The target is a GCN5 family acetyltransferase from Bifidobacterium pseudolongum. The site spans several of its beta strands, with aromatic and aliphatic side chains in the middle and charged loops and helices around them.

Target sequence: MGNQSTPSARVKTLLRSPCRNSASWDGDQLAGLARVIDDGEMLAYMHWVLVNPKYQGMHVGSGLVERVKERYAGYMFLEVMPEESKNVPFYQRHGFTLMEDGRAMQIVTRS

Starting minibinder, 70 residues: MIKYVDFEDDTGDILIRALKFLVKGWKEYIEENKLSPDSSKYKQYREIEKALKALENGKEPDVPLDFNIG

Folding the sequences together gives this model.
Amino acid sequence: MGNQSTPSARVKTLLRSPCRNSASWDGDQLAGLARVIDDGEMLAYMHWVLVNPKYQGMHVGSGLVERVKERYAGYMFLEVMPEESKNVPFYQRHGFTLMEDGRAMQIVTRS
Amino acid sequence: MIKYVDFEDDTGDILIRALKFLVKGWKEYIEENKLSPDSSKYKQYREIEKALKALENGKEPDVPLDFNIG
């Protein structure tokens, strides 16, 4: 029988993809979040790296990215697609290399 | 002291809870600094809030959230 799943159950179904996340906490305050999507074998994509503006400039983003790098050290590719060029130096400081002749391309399908 | 944890979230409930904290954080920052709707932080806030609402409704967000927000 079809089910009218709760929002949590529907989100669980939607998020069955392998995602490994990191969170940073200052007591009971969330300072930042990194969401990574991976294929379980060779490719990891940092989908979100979000830092609460009140905690920016406190190395929270660096801590998140370094944990992600450690978790995926055995993967051939750990990739990020910065939307704004101003964020590129941050990733370069953490060992990411800009693909100088590369161009990111996407199709966005709205639901 | 800032602590870091890793987690997998089969239901998305922890992810939704985390985004609620971040939405509140962006909102408070905007209010404290009296930022306009045209500011980058305000635009980031709208994207995070949209992502939270999508997840609460059992959908993946319909826009990429990578670094437009952070």
């Amino acid at each position: 029988m079809g089910n009218q799943s709760t929002p949590s159950a529907r989100v669980k179904t939607l998020l069955r993809s392998p995602c490994r996340n990191s969170a940073s906490w200052d007591g009971d305050q969330l300072a930042g979040l990194a969401r990574v999507i991976d294929d379980g074998e060779m490719l990891a994509y940092m989908h979100w790296v979000l830092v609460n503006p009140k905690y920016q400039g406190m190395h929270v983003g660096s801590g998140l990215v370094e944990r992600v790098k450690e978790r995926y050290a055995g993967y051939m590719f750990l990739e990020v697609m910065p939307e704004e060029s101003k964020n590129v130096p941050f990733y370069q400081r953490h060992g990411f290399t800009l693909m100088e002749d590369g161009r990111a391309m996407q199709i966005v399908t709205r639901s | 002291m800032i602590k870091y944890v890793d987690f997998e979230d089969d239901t998305g409930d922890i992810l939704i809870r985390a985004l609620k904290f971040l939405v509140k954080g962006w909102k408070e920052y905007i209010e404290e600094n009296k930022l306009s709707p045209d500011s980058s932080k305000y635009k980031q806030y709208r994207e995070i809030e949209k992502a939270l609402k999508a997840l609460e409704n059992g959908k993946e967000p319909d826009v990429p959230l990578d670094f437009n927000i952070g």

At the outset, the binder's first strand pairs with target N21, A23 and W25, while its first helix covers target L30, L33, W48 and L50. All structures and outcomes here are computed predictions, with nothing measured. Each variant is compared with its parent, the best design up to that point, and every swap is in the binder.

## Variant 1: positions 10 and 62

D to K at position 10 with D to L at position 62 is expected to help. Loop residue 10 only grazes the target either way. Loop residue 62 trades a salt bridge with target R110 for a backbone hydrogen bond to target H47, and binder V63 gains backbone bonds to target H47 and W48. The loop may settle better against this strand, though neither swap can be credited separately. Both carry forward.

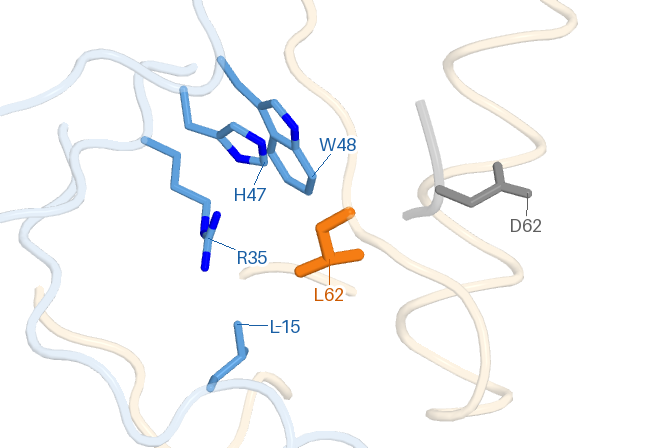
D to L at position 62, with the old binder laid onto the new pose, showing the old side chain in gray, the new in orange and target L15, R35, H47 and W48 in blue. Each close-up shows one of several predicted models, with close polar atoms joined by dashes; the discussion ignores those that don't recur across predictions.

## Variant 2: positions 22 and 41

Combining L to W at position 22 with K to Q at position 41 is expected to hurt badly. In the parent, L22 on the first helix nestles among target L30, L33 and L50, and K41 on the second rests on target P53. The variant cannot be placed reliably, so its contacts are unknown. Tryptophan may simply be too large for the leucine's space. The parent stays.

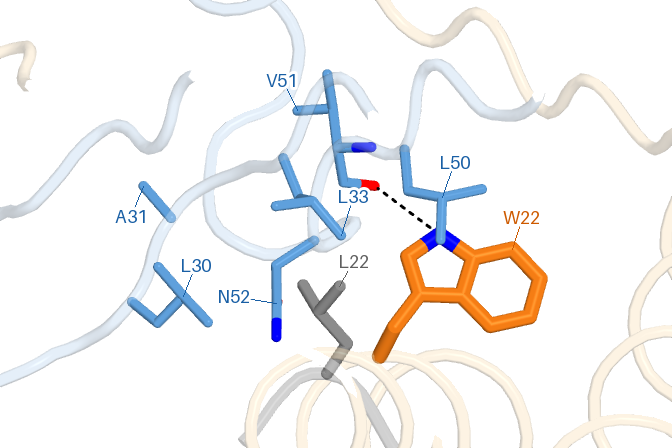
L to W at position 22, beside target L30, L33, L50 and N52.

## Variant 3: positions 56 and 60

This variant has E to D at position 56 and E to R at position 60, and is expected to hurt a great deal. Binder E56, in the second helix, and E60, in the following loop, only brush target V11 and R110 respectively, and neither replacement holds a contact. Elsewhere, binder F7 loses a hydrogen bond to target N21, and binder L15 leaves target L33. Repulsion from target arginines is possible, but the local contacts don't explain so large a drop. Neither swap is kept.

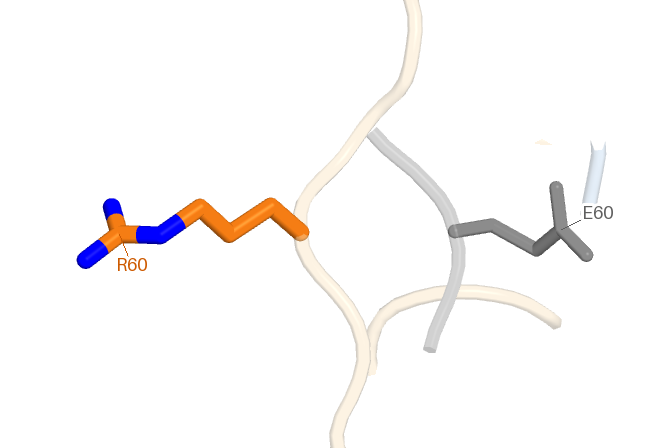
E to R at position 60, with the old binder laid onto the new pose and no target residue near enough to draw.

## Variant 4: position 41

On its own, K to I at position 41 is expected to help. Both side chains lie against target P53, but isoleucine probably suits the nonpolar proline ring better than a flexible, charged lysine does. Although a few contacts lapse elsewhere, binder W26 now reaches target L50, binder Y29 meets target K54, and binder N68 hydrogen bonds to the backbone of target V51. This becomes the parent.

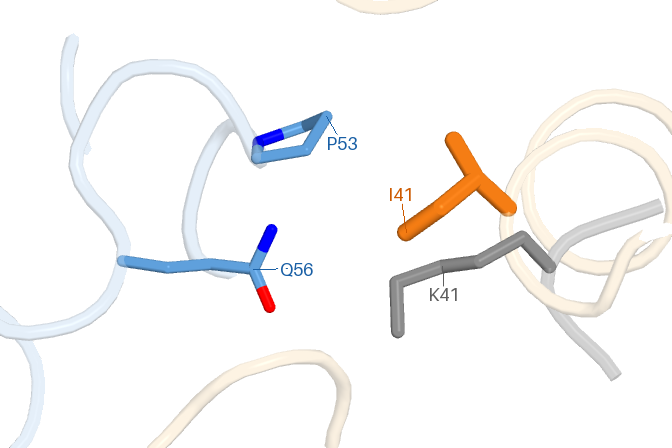
K to I at position 41, with target P53 and Q56.

## Variant 5: positions 62 and 70

L to H at position 62 plus G to V at position 70 is expected to make little difference. Histidine keeps the bond to target H47, as one might expect of a backbone interaction. At the binder's C terminus, valine turns a glancing contact with target G57 into a backbone hydrogen bond, while binder D66 loses its packing against target Y91. The parent is unchanged.

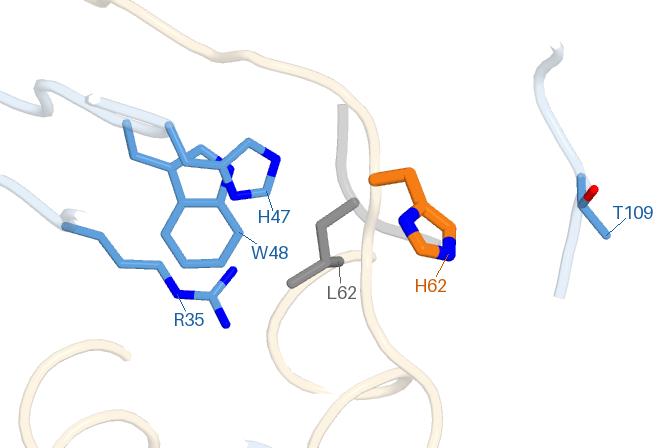
L to H at position 62, near target R35, H47, W48 and T109.

## Variant 6: positions 26 and 55

Together, W to L at position 26 and L to H at position 55 are expected to hurt severely. Binder W26, on the first helix, spreads across target L50, V51, N52 and P53, whereas binder L55, on the second, only skims target W48. No trustworthy pose emerges for the variant. Losing the broad indole ring seems the likelier cause, though a polar histidine could also disturb the binder's fold. Both swaps are dropped.

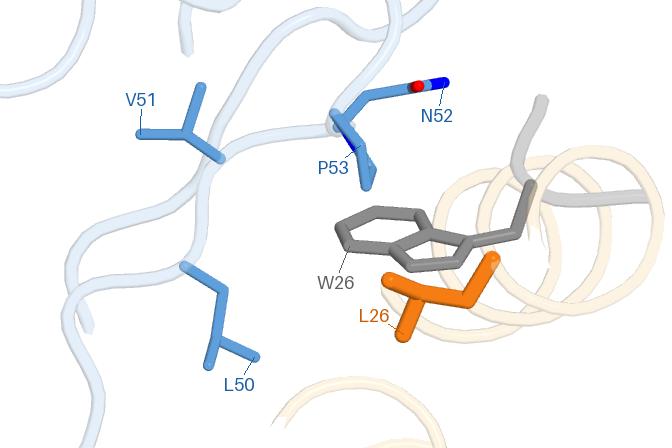
W to L at position 26, with target L50, V51, N52 and P53.

## Variant 7: positions 9 and 22

Pairing D to E at position 9 with L to F at position 22 is expected to hurt. Residue 9, on the first strand, keeps its backbone pairing with target C19. Phenylalanine retains the leucine's partners and adds target G32, but binder W26 loses target L50. The rigid ring may crowd its neighbour, although the glutamate could contribute too. The parent stands.

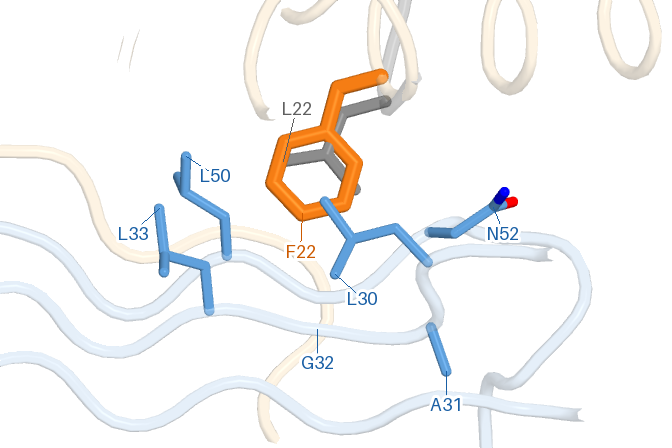
L to F at position 22, among target L30, G32, L33 and L50.

## Variant 8: position 40

S to Q at position 40 is expected to be neutral. The serine, on the second helix, has no lasting contact, and the longer glutamine only just reaches target E84 and K86. Such a light polar touch probably offers little over contact with water. The swap is not kept.

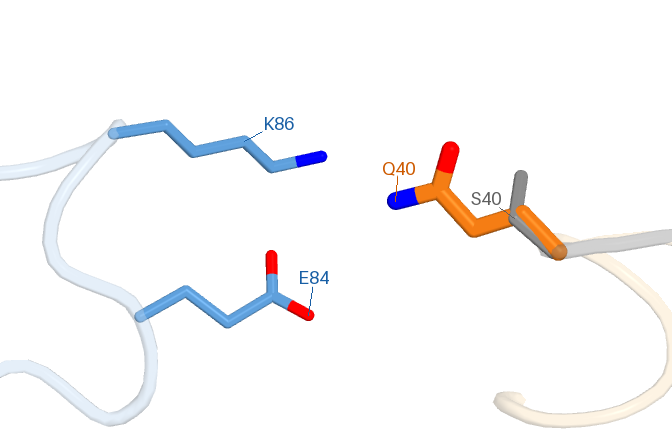
S to Q at position 40, with target E84 and K86.

## Variant 9: positions 7 and 9

Here F to I at position 7 comes with D to I at position 9, and the pair is expected to hurt. Both strand residues keep their backbone pairing. However, isoleucine at 7 loses the phenylalanine's packing against target N21 and L33, while isoleucine at 9 picks up only N21. Isoleucine generally suits strands, so the trouble may be its shorter reach at 7. The parent remains.

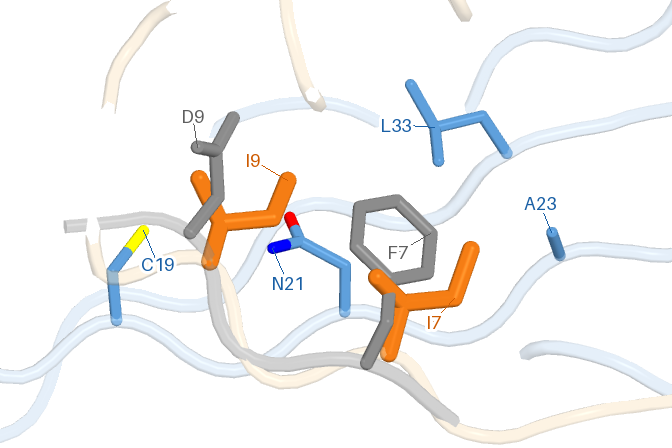
F to I at position 7 and D to I at position 9, alongside target C19, N21, A23 and L33.

## Variant 10: positions 62 and 69

With L to Q at position 62 and I to V at position 69, no real change is expected. Glutamine gives up the backbone bond to target H47 and merely grazes that area. Valine, in the binder's tail, stays against target V49, N87 and F90 but no longer reaches Y91. Enough nonpolar contact apparently survives. Neither swap carries forward.

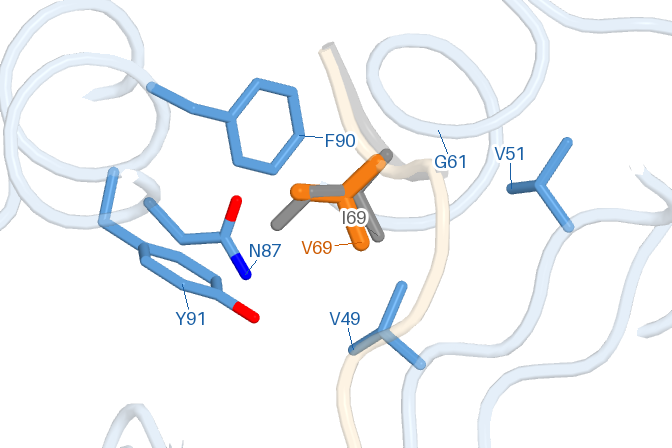
I to V at position 69, among target V49, N87, F90 and Y91.

## Variant 11: position 19

L to F at position 19 is expected neither to help nor to hurt. Leucine on the first helix contacts target W48, and phenylalanine extends this to target L33 and L50. Meanwhile binder L65 loses target L50, and binder E60 loses a salt bridge with target R35. The ring may largely be taking over surface that was already covered. Leucine stays.

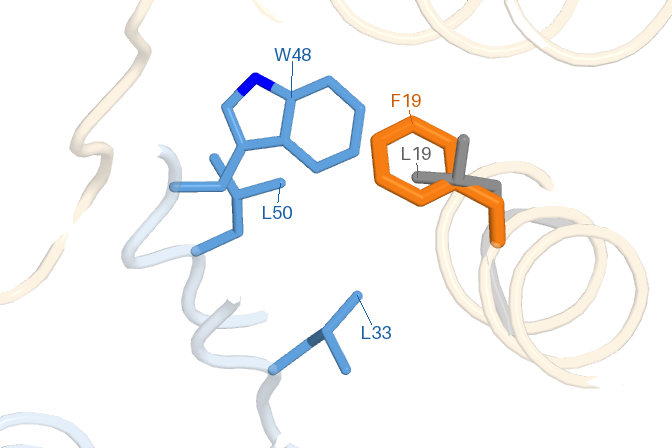
L to F at position 19, with target L33, W48 and L50.

## Variant 12: positions 63 and 65

V to K at position 63 and L to M at position 65 are jointly expected to help. The loop lysine keeps the backbone bond to target W48 and adds a salt bridge with target E83, while the bridge from binder E60 to target R35 is lost. Methionine, on the second strand, does what leucine did, pairing with target H47 and V49 and lying against W48 and L50. The new charge pair is a plausible reason, but a better methionine fit can't be excluded. Both join the parent.

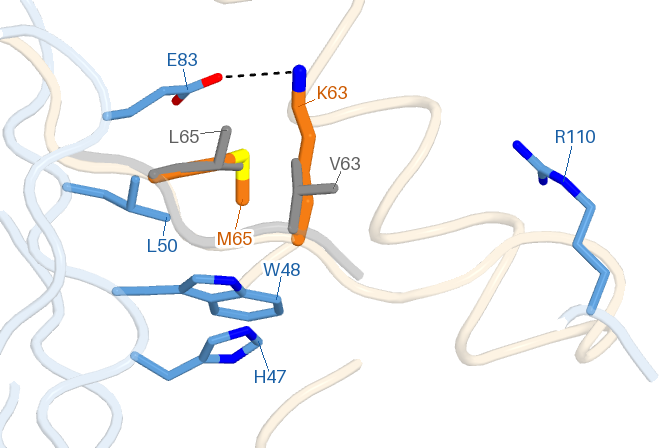
V to K at position 63 and L to M at position 65, with target H47, W48, L50 and E83.

## Variant 13: positions 22 and 70

The combination of L to M at position 22 and G to D at position 70 is expected to hurt. Methionine adds target G32 and N52 to the leucine's partners. The terminal aspartate leans on target F90 and forms a salt bridge with target R93, both of which glycine hardly touched. Binder P61 and L62 lose packing against target R110 and W48 respectively, but the contacts give no clear explanation. Both swaps are discarded.

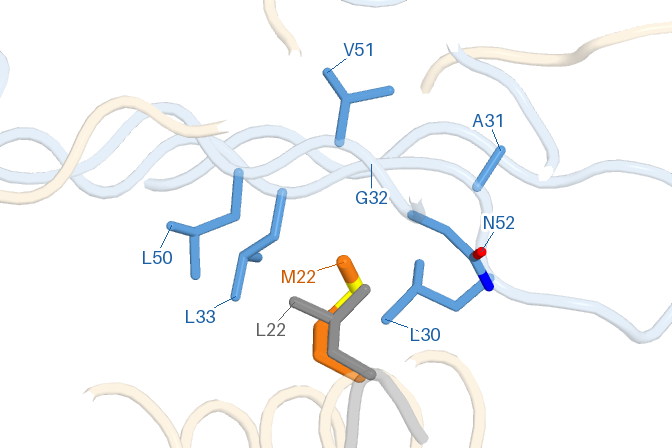
L to M at position 22, among target L30, G32, L33, L50 and N52.

## Variant 14: position 22

Taken alone, L to M at position 22 is expected to change little. Methionine keeps target L30 and L50 and exchanges L33 for N52, so a flexible chain of similar size seems to fit. That points to the aspartate at 70, alone or in combination, as the previous variant's problem, perhaps because its charge sits against target F90. The parent keeps leucine.

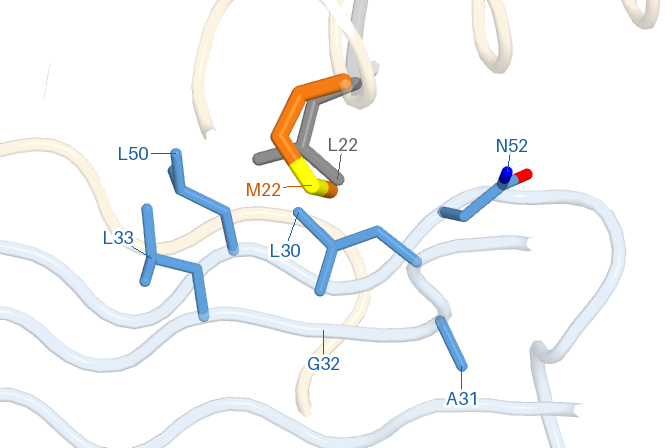
L to M at position 22, beside target L30, L33, L50 and N52.

## Variant 15: positions 19 and 58

L to Q at position 19, made with G to Y at position 58, is expected to hurt heavily. Glutamine still meets target W48, but puts a polar amide on a nonpolar patch. The loop tyrosine makes no stable contact where glycine brushed target V11 and S111, and it may restrict the turn. Either could explain why binder D9, L15 and W26 lose their respective contacts with target C19, W48 and L50. The parent stays.

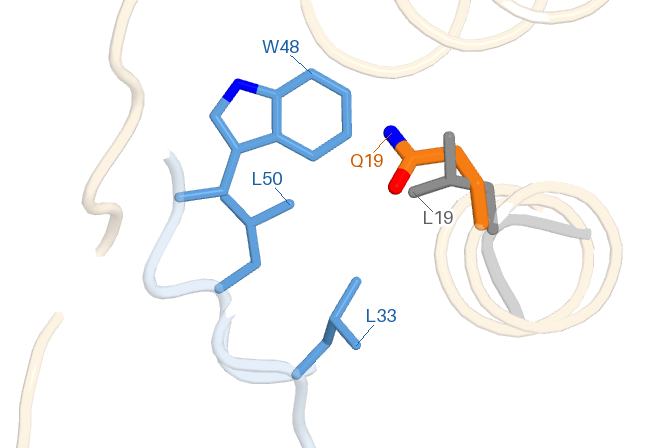
L to Q at position 19, near target L33, W48 and L50.

## Variant 16: positions 62 and 67

For L to Y at position 62 with F to K at position 67, the expected effect is negligible. Tyrosine keeps the backbone bond to target H47 and shifts its packing from target W48 to V108. Lysine preserves the second strand's pairing with target V49 and V51, still touches L50, and adds a salt bridge to target E83. Binder E47 now sits near that same glutamate, and their repulsion may offset the gain. Neither swap is kept.

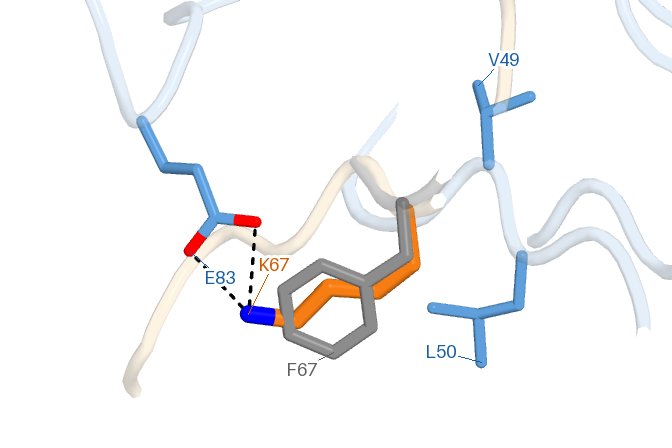
F to K at position 67, with target V49, L50 and E83.

## What this target wants

The best design is variant 12, predicted to be far better than the start. It carries D to K at position 10, K to I at position 41, D to L at position 62, V to K at position 63 and L to M at position 65.

Final sequence: MIKYVDFEDKTGDILIRALKFLVKGWKEYIEENKLSPDSSIYKQYREIEKALKALENGKEPLKPMDFNIG

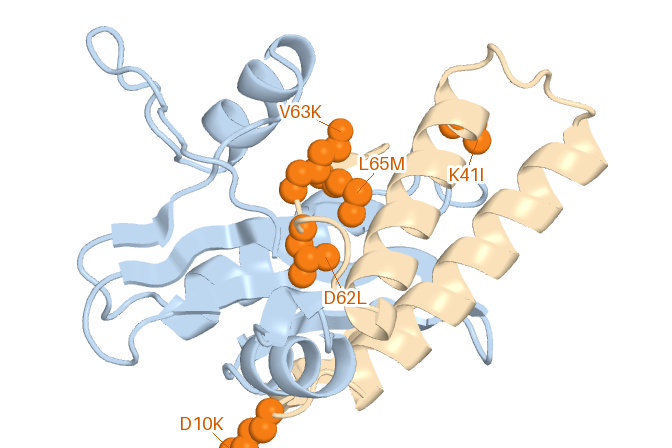
The final complex, with the target in pale blue, the binder in pale orange and side chains that differ from the start as orange spheres.

The predictions favor a binder that pairs backbones along two target strands, using residues 3 to 9 against target C19 to W25 and residues 62 to 68 against target H47 to V51. Between them, they favor nonpolar side chains: an aromatic at 7, leucine or phenylalanine at 19, leucine or methionine at 22 and tryptophan at 26. Isoleucine at 41, against target P53, is the only gain traced to a single swap.

Around the edges, the favored design places D6 by target R67 and R71, K63 by target E83, and an aliphatic residue at 69 against target F90. Position 62 accepts varied uncharged residues. The things to avoid, all inferred from paired swaps, are rings at 22, smaller side chains at 7 or 26, a polar residue at 19 and aspartate at 70, with tyrosine at 58 and arginine at 60 also suspect.